# Designing a nanobody against a cyanobacterial metal-binding protein

## The target and its site

The target was a metal-binding protein from Cyanobacteriota, possibly a single domain of it.

Target sequence: MPKSILFICRSCHGSEQRPPEQPADGEALCDRIQTLHQTWSRQSELEVRGVDCLWTCDHPCSIALAADHKPTYALAKISVTDSNHGEIAEAVLQLSERYLDSKSGTFPWKQFPKVLQTEFVACVPPLNTSD

Starting nanobody (VHH): QVQLVESGGGLVQSGDSLRLSCTASGRSISTYTMGWYRQAPGKRRELVADITKDGTAYYADSVKGRFTISRDNTKDTVYLQMNSLKPEDTAVYYCNAYPVGETDHYWGKGTQVTVSS

Folding the sequences together gives this model.
Amino acid sequence: MPKSILFICRSCHGSEQRPPEQPADGEALCDRIQTLHQTWSRQSELEVRGVDCLWTCDHPCSIALAADHKPTYALAKISVTDSNHGEIAEAVLQLSERYLDSKSGTFPWKQFPKVLQTEFVACVPPLNTSD
Amino acid sequence: QVQLVESGGGLVQSGDSLRLSCTASGRSISTYTMGWYRQAPGKRRELVADITKDGTAYYADSVKGRFTISRDNTKDTVYLQMNSLKPEDTAVYYCNAYPVGETDHYWGKGTQVTVSS
């Protein structure tokens, strides 16, 4: 079973002016990531989990990456639109690949995909360190 | 540098089909995500369909079931087969390419598609 999890807030809207009947930007992003994940070469190493809220509603859209013995990254203010949710989804899996490849789970913010280089990033230390 | 040239647009009647082509030059598109966007007068440019380097296609709800995106990396060409065209499909259609994780998008100049009732 994979020990790394990508959380995606499904309720986030990237625009304050979105009509109420339109699906949330986070829902579209989550669906797109799950579709890509189904055929992704690293599928078995990462669980993709949609969640209702990551408590970042003032800075939509948001994701988090977590694993045992690795820090948890939380990213917010990811600008998701009807026209770019595919690009964002691909970038999120690229970021996830970096996270999987890093033994410590850390890497410089400047090495994030450019579309994910928001100023709203938290890095929470792991509960337990690696041996 | 990637340069994109669209072709295949035109004036057709409702219910007709068209096939758009976009040929890239400068670099191979084999590592790029390719897409078709459209812009109708007075509206924002919107995603119609895209296809990853590995062939995973996505379609906007308004065209799902009617349009098919495909790519031929040996010819550096992406296609949009448009069936059952409606007047609402009238727009300038733009080809787009980008490498994942970078901000450089490449755009064609567009090709007009007009669907009369």

The site combined helical residues, including Arg32, Leu36, His85, Glu87, Glu90 and Gln94, with loop residues such as Ser83, Lys114 and Val115. Numbering is sequential along each chain, with no antibody scheme applied. All structures and outcomes here came from computation, and none was measured in the laboratory.

Each round changed the nanobody and compared the result with the working design, the best one up to that point.

## Round 1: p.Thr56Val

Thr56, in the nanobody's CDR2, rested against target Leu36. Replacing it with valine was predicted to improve binding, and this became the working design. Val56 kept that contact, although binder Thr103 loosened from target Lys114. Valine has a methyl where threonine has a hydroxyl, which probably suited the hydrophobic leucine.

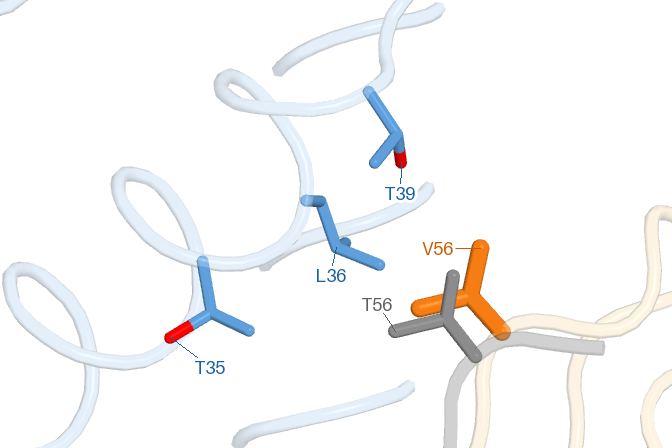
p.Thr56Val is shown with the old side chain in gray, the new one in orange, and target Thr35, Leu36 and Thr39 in blue. Throughout, dashed lines are the polar contacts of just the one model drawn; the text follows the consensus of the predictions, so the two can differ.

## Round 2: p.Gly101Arg

Gly101 in CDR3 was hydrogen-bonded, backbone to backbone, with target Lys114. Arginine here was predicted to impair binding severely, so it was dropped. The variant could not be placed reliably on the target. Such a close backbone approach may have left little room for a side chain.

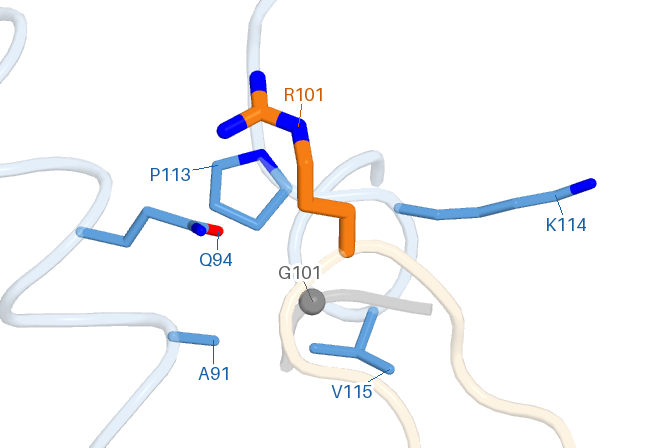
p.Gly101Arg is overlaid on the earlier pose near target Gln94, Lys114 and Val115.

## Round 3: p.Tyr58Asp

The CDR2 residue Tyr58 lay against target Arg32 and His85. A large predicted impairment of binding followed its change to aspartate, and tyrosine stayed. No trustworthy complex emerged. Losing the broad ring surface may have cost more, in this setting, than a negative charge near Arg32 could repay.

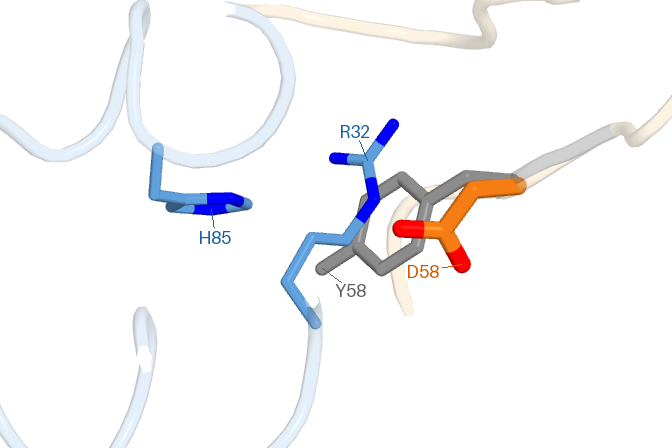
p.Tyr58Asp is overlaid on the earlier pose beside target Arg32 and His85.

## Round 4: p.Tyr98Arg + p.Thr103Gly

In CDR3, Tyr98 leaned on target Glu87 and hydrogen-bonded to its backbone and to Glu90, while Thr103 only grazed target Lys114 and Val115. The pair was predicted to impair binding and was not kept.

Arg98 stayed against Glu87 and formed a salt bridge with Glu90, but also approached the positive target Arg32. Gly103 had no lasting contact. Binder Thr33 and Thr52 lost their packing with Glu90, as did Val56 with Leu36. Repulsion and looser packing may have outweighed the salt bridge, though the two changes could not be separated.

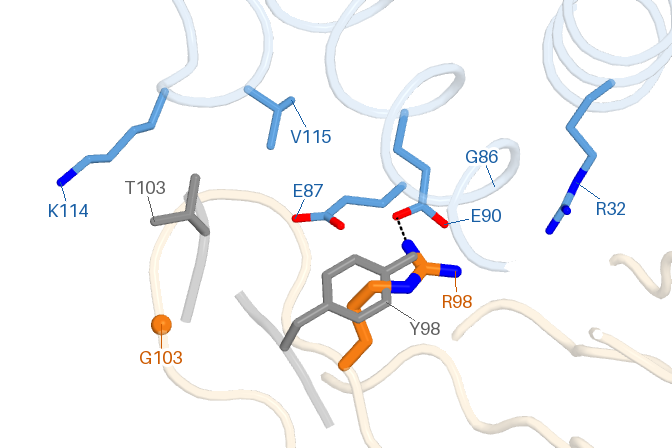
p.Tyr98Arg + p.Thr103Gly is shown with target Arg32, Glu87, Glu90, Lys114 and Val115.

## Round 5: p.Thr52Lys

Thr52 in CDR2 sat against target Glu90. With lysine in its place, binding was predicted to be greatly impaired, and threonine was retained. The binding geometry became uncertain. Although lysine complements glutamate in charge, it may have been too large for this spot.

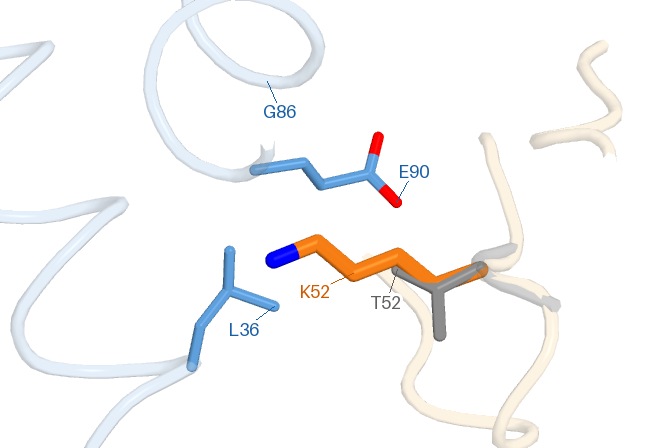
p.Thr52Lys is overlaid on the earlier pose near target Leu36, Gly86 and Glu90.

## Round 6: p.Tyr58Gln + p.Tyr98Trp

Both tyrosines touched the target, Tyr58 at Arg32 and His85, and Tyr98 at Glu87 and Glu90. Changing them together was predicted to impair binding heavily, so both remained. Modelling gave no dependable arrangement. Glutamine removed a ring, and tryptophan added bulk while removing a hydroxyl; either could have been responsible.

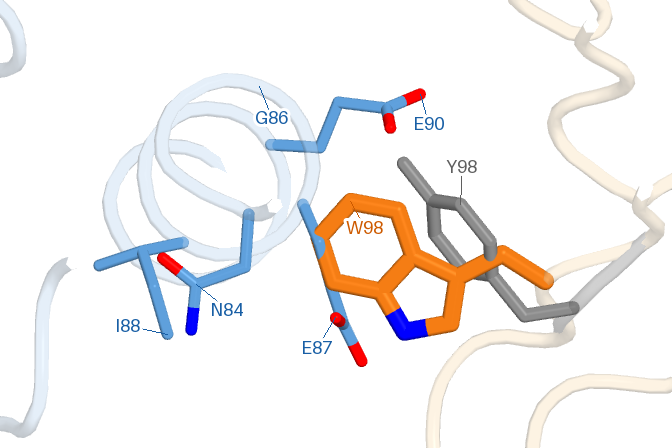
p.Tyr98Trp is overlaid on the earlier pose near target Gly86, Glu87 and Glu90.

## Round 7: p.Asp54His

Asp54 in CDR2 had no consistent contact with the target. Histidine was predicted to impair binding sharply and was rejected. The complex could no longer be modelled with confidence, a result the contacts did not explain.

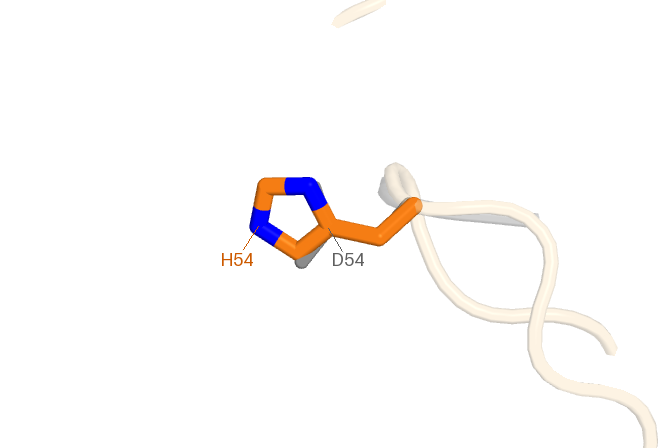
p.Asp54His is shown with no target residue near enough to draw.

## Round 8: p.Thr33Tyr

From CDR1, Thr33 nestled against target Glu90 and hydrogen-bonded to it. The tyrosine variant was set aside after a major predicted impairment of binding. It had no well-defined position on the target. A large ring probably could not reproduce threonine's short-range fit.

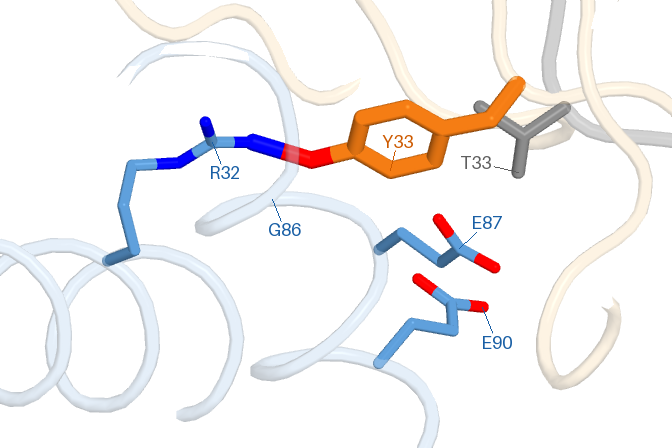
p.Thr33Tyr is shown with target Arg32, Gly86, Glu87 and Glu90.

## Round 9: p.Ala57Pro + p.Asp104Glu

Neither Ala57 in CDR2 nor Asp104 in CDR3 touched the target steadily. Together the changes were predicted to improve binding, and both joined the working design. The new residues also lacked stable target contacts, so any benefit was presumably indirect. Proline may have stiffened CDR2, but neither change was tried alone.

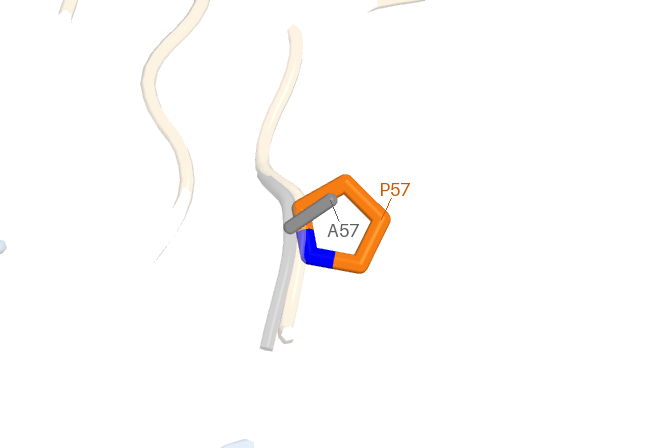
p.Ala57Pro is shown, with no target residue within drawing range.

## Round 10: p.Tyr98Arg + p.Gly101Ala

Tyr98 engaged target Glu87 and Glu90, and Gly101 bonded to the backbone of target Lys114. This combination was predicted to impair binding substantially and was discarded.

Arg98 again touched Glu87 and paired with Glu90 while lying near Arg32, and binder Thr33 and Thr52 again lost their packing with Glu90. Ala101 lacked the backbone bond and merely brushed target Gln94. Even a methyl group may have been too much there, although Arg98 could have shared the blame.

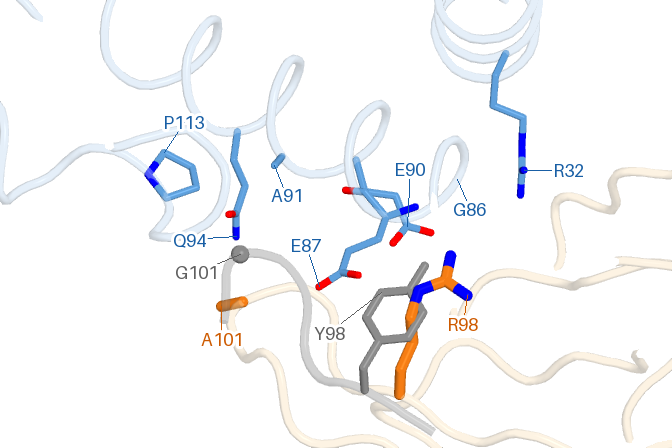
p.Tyr98Arg + p.Gly101Ala is shown with target Arg32, Glu87, Glu90 and Gln94.

## Round 11: p.Tyr58Asp

Tyr58 still lay against target Arg32 and His85, now in a design carrying Pro57 and Glu104. Aspartate was once more predicted to impair binding greatly, leaving the working design unchanged. No reliable complex was found, suggesting that those additions did not make up for the missing ring.

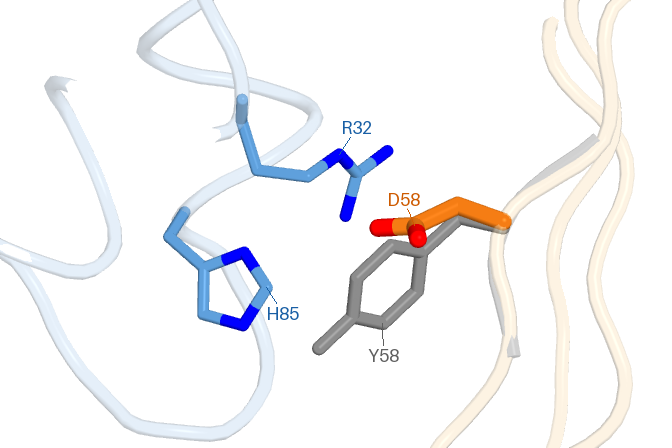
p.Tyr58Asp is superimposed on the earlier pose with target Arg32 and His85.

## Round 12: p.Thr33His + p.Tyr98Lys

Thr33 and Tyr98 both hydrogen-bonded to target Glu90, and Tyr98 also held Glu87. Predicted binding was strongly impaired by the pair, which was not adopted.

His33 kept a hydrogen bond to Glu90 but shifted its packing to target Gly86 and Glu87. Lys98 lay along Glu87, formed a salt bridge with it and bonded to the backbone of target Ser83. Meanwhile, binder His105 lost its hydrogen bond to Glu87. The new contacts apparently could not replace the original arrangement around the glutamates.

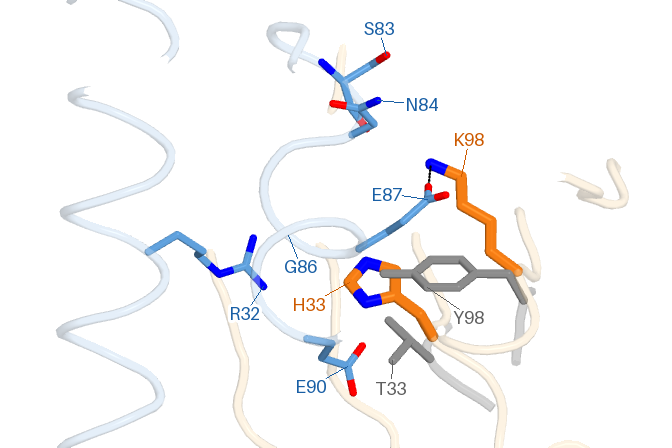
p.Thr33His + p.Tyr98Lys is shown with target Ser83, Gly86, Glu87 and Glu90.

## Round 13: p.Thr52Ile + p.Tyr98Lys

Thr52 pressed against target Glu90, while Tyr98 spanned Glu87 and Glu90. These changes were predicted to impair binding severely, and neither was kept. The nanobody's placement was unresolved. Isoleucine brought extra hydrophobic bulk beside a charged residue and lysine removed the ring, so either might have disturbed the fit.

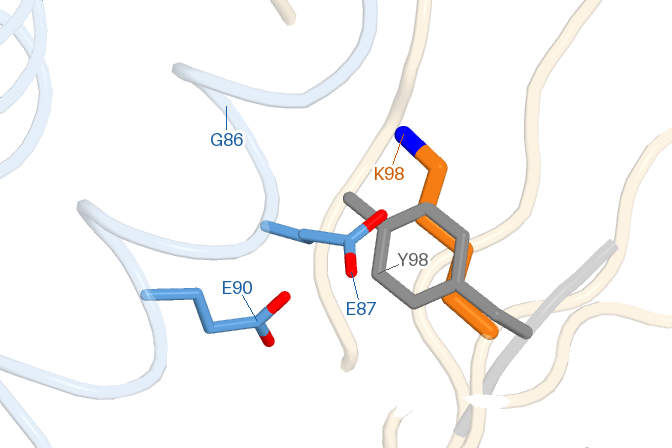
p.Tyr98Lys is shown with target Gly86, Glu87 and Glu90.

## Round 14: p.Tyr58Asp + p.Pro99Glu

Tyr58 contacted target Arg32 and His85, whereas Pro99 in CDR3 had no regular target partner. The pair was predicted to improve binding and entered the working design.

Asp58 lay against Arg32 and formed a salt bridge with it, while binder Asp50 lost its own bridge to that arginine. The backbones of Val56 and Pro57 gained hydrogen bonds to Arg32, and framework Leu47 settled against target Ser83.

Glu99 made no steady target contact, yet it was the only difference from round 11. Removing proline's constraint may have let CDR3 relax, allowing a fit in which Asp58 could reach Arg32. Whether Glu99 would have helped alone was not tested.

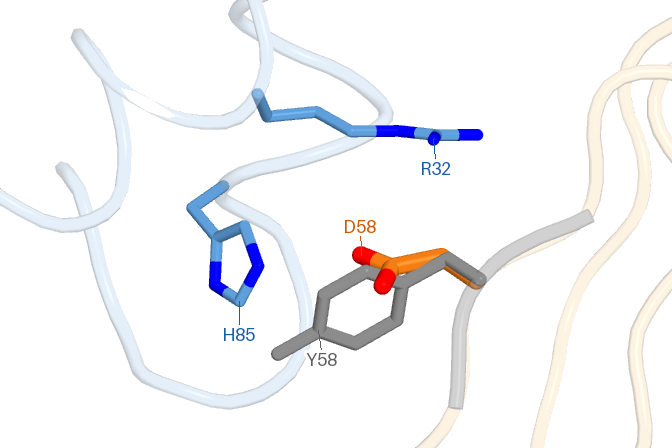
p.Tyr58Asp is shown with target Arg32 and His85.

## Round 15: p.Val100Phe + p.Glu102Arg

In CDR3, Val100 fitted against target Glu90 and Gln94, with its backbone hydrogen-bonded to Gln94, and Glu102 formed a salt bridge with target Lys114. A steep predicted impairment of binding ruled the pair out. No convincing complex remained. Phenylalanine may have crowded the helix, and arginine would be expected to repel Lys114.

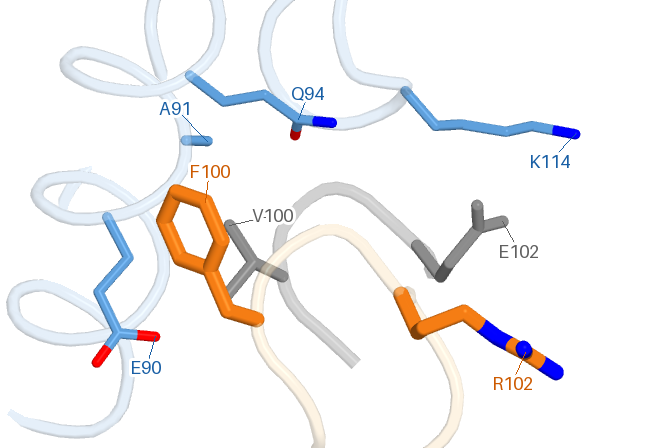
p.Val100Phe + p.Glu102Arg is shown with target Glu90, Ala91, Gln94 and Lys114.

## Round 16: p.Pro57Gln + p.Val100Phe

The backbone of Pro57 bonded to target Arg32, and Val100 touched target Glu90 and Gln94. Binding was predicted to be heavily impaired by these changes, so the working design stood. The variant's orientation was uncertain. Crowding by Phe100 was again plausible, but so was a more flexible CDR2.

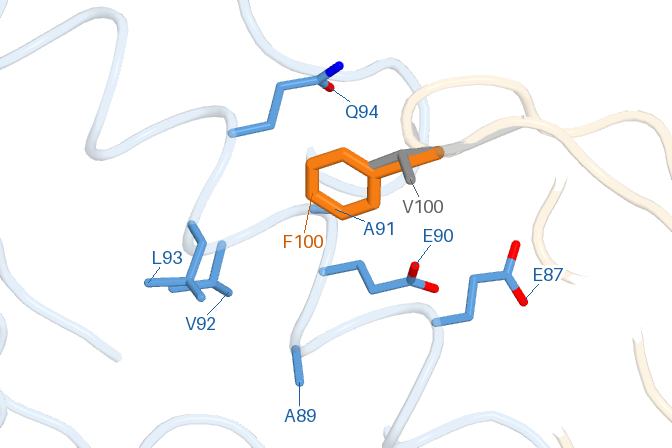
p.Val100Phe is overlaid on the earlier pose near target Glu90, Ala91 and Gln94.

## Round 17: p.Thr33Ala

Thr33 still supplied packing and a hydrogen bond to target Glu90. Alanine was predicted to impair binding greatly and was not carried forward. Ala33 hardly reached Glu90, although binder Thr103 gained contact with target Val115. With larger residues also faring poorly, both threonine's size and its hydroxyl seemed to matter.

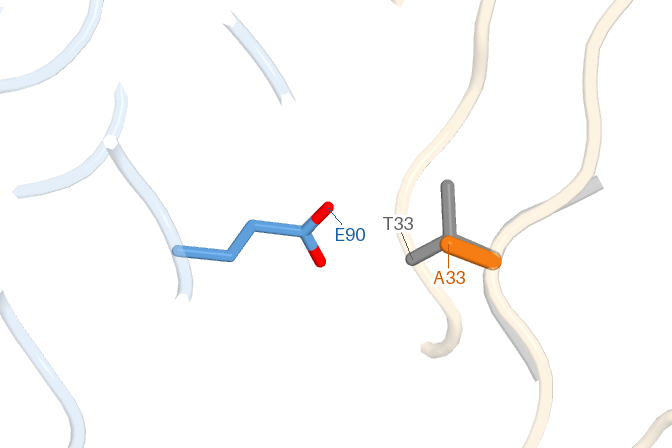
p.Thr33Ala is shown with target Glu90.

## Round 18: p.Tyr98Thr + p.Val100His

Tyr98 lay on target Glu87 and bonded to Glu90, while Val100 met Glu90 and Gln94. The prediction was a large impairment of binding, and both original residues stayed. No credible complex was obtained. Threonine may have been too short to span the glutamates, or histidine too bulky for valine's place.

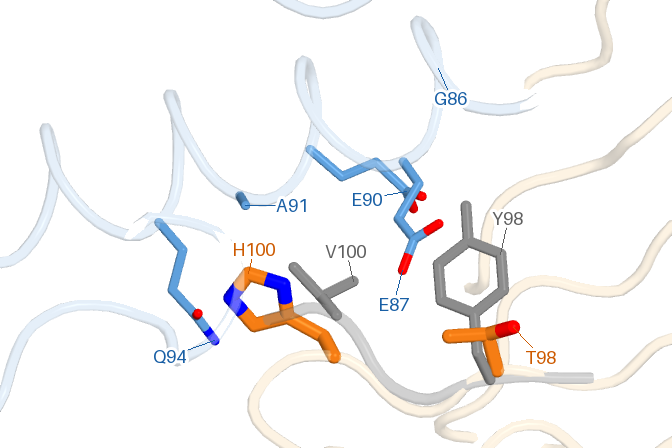
p.Tyr98Thr + p.Val100His is overlaid on the earlier pose near target Glu87, Glu90 and Gln94.

## The resulting design

The best design came from round 14 and carried p.Thr56Val + p.Ala57Pro + p.Tyr58Asp + p.Pro99Glu + p.Asp104Glu. Its predicted binding was greatly improved over the start, though confidence in the modelled interface was only moderate.

Final sequence: QVQLVESGGGLVQSGDSLRLSCTASGRSISTYTMGWYRQAPGKRRELVADITKDGVPDYADSVKGRFTISRDNTKDTVYLQMNSLKPEDTAVYYCNAYEVGETEHYWGKGTQVTVSS

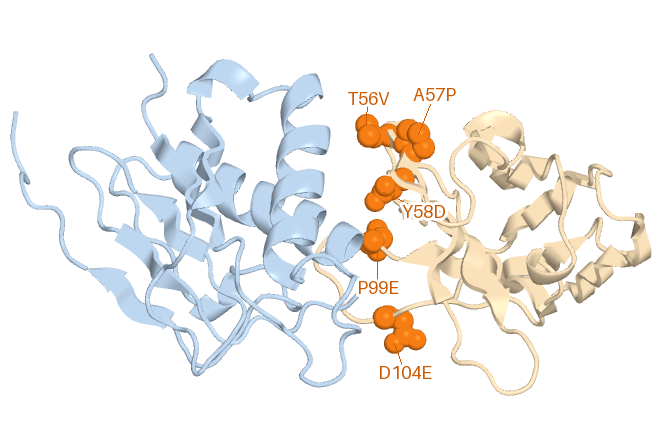
The whole final complex shows the target in pale blue, the binder in pale orange, and side chains differing from the start as orange spheres.

## What this target wants from a binder

Around target Glu87 and Glu90, the predictions favored small, hydroxyl-bearing threonines at binder positions 33 and 52 and tyrosine at 98, supported by a hydrogen bond from His105 to Glu87. Framework Tyr37 and Leu47 held target Ser83.

Near target Leu36 and Arg32, they favored hydrophobic valine at 56 and acidic aspartate at 58, the latter only together with Glu99. Pro57 and Glu104 were favored as a pair. Toward target Gln94, Lys114 and Val115, the preferred design kept compact Val100, Gly101 for close backbone bonding, and negative Glu102 opposite the lysine.

The predictions argued against adding positive charge at 52 or 98 merely because glutamates were nearby. They also disfavored variants with rings at 33 or 100, alanine at 33, a side chain at 101, or histidine in place of Asp54. The evidence for 98, 100 and 102 came only from paired changes, so those preferences were less certain.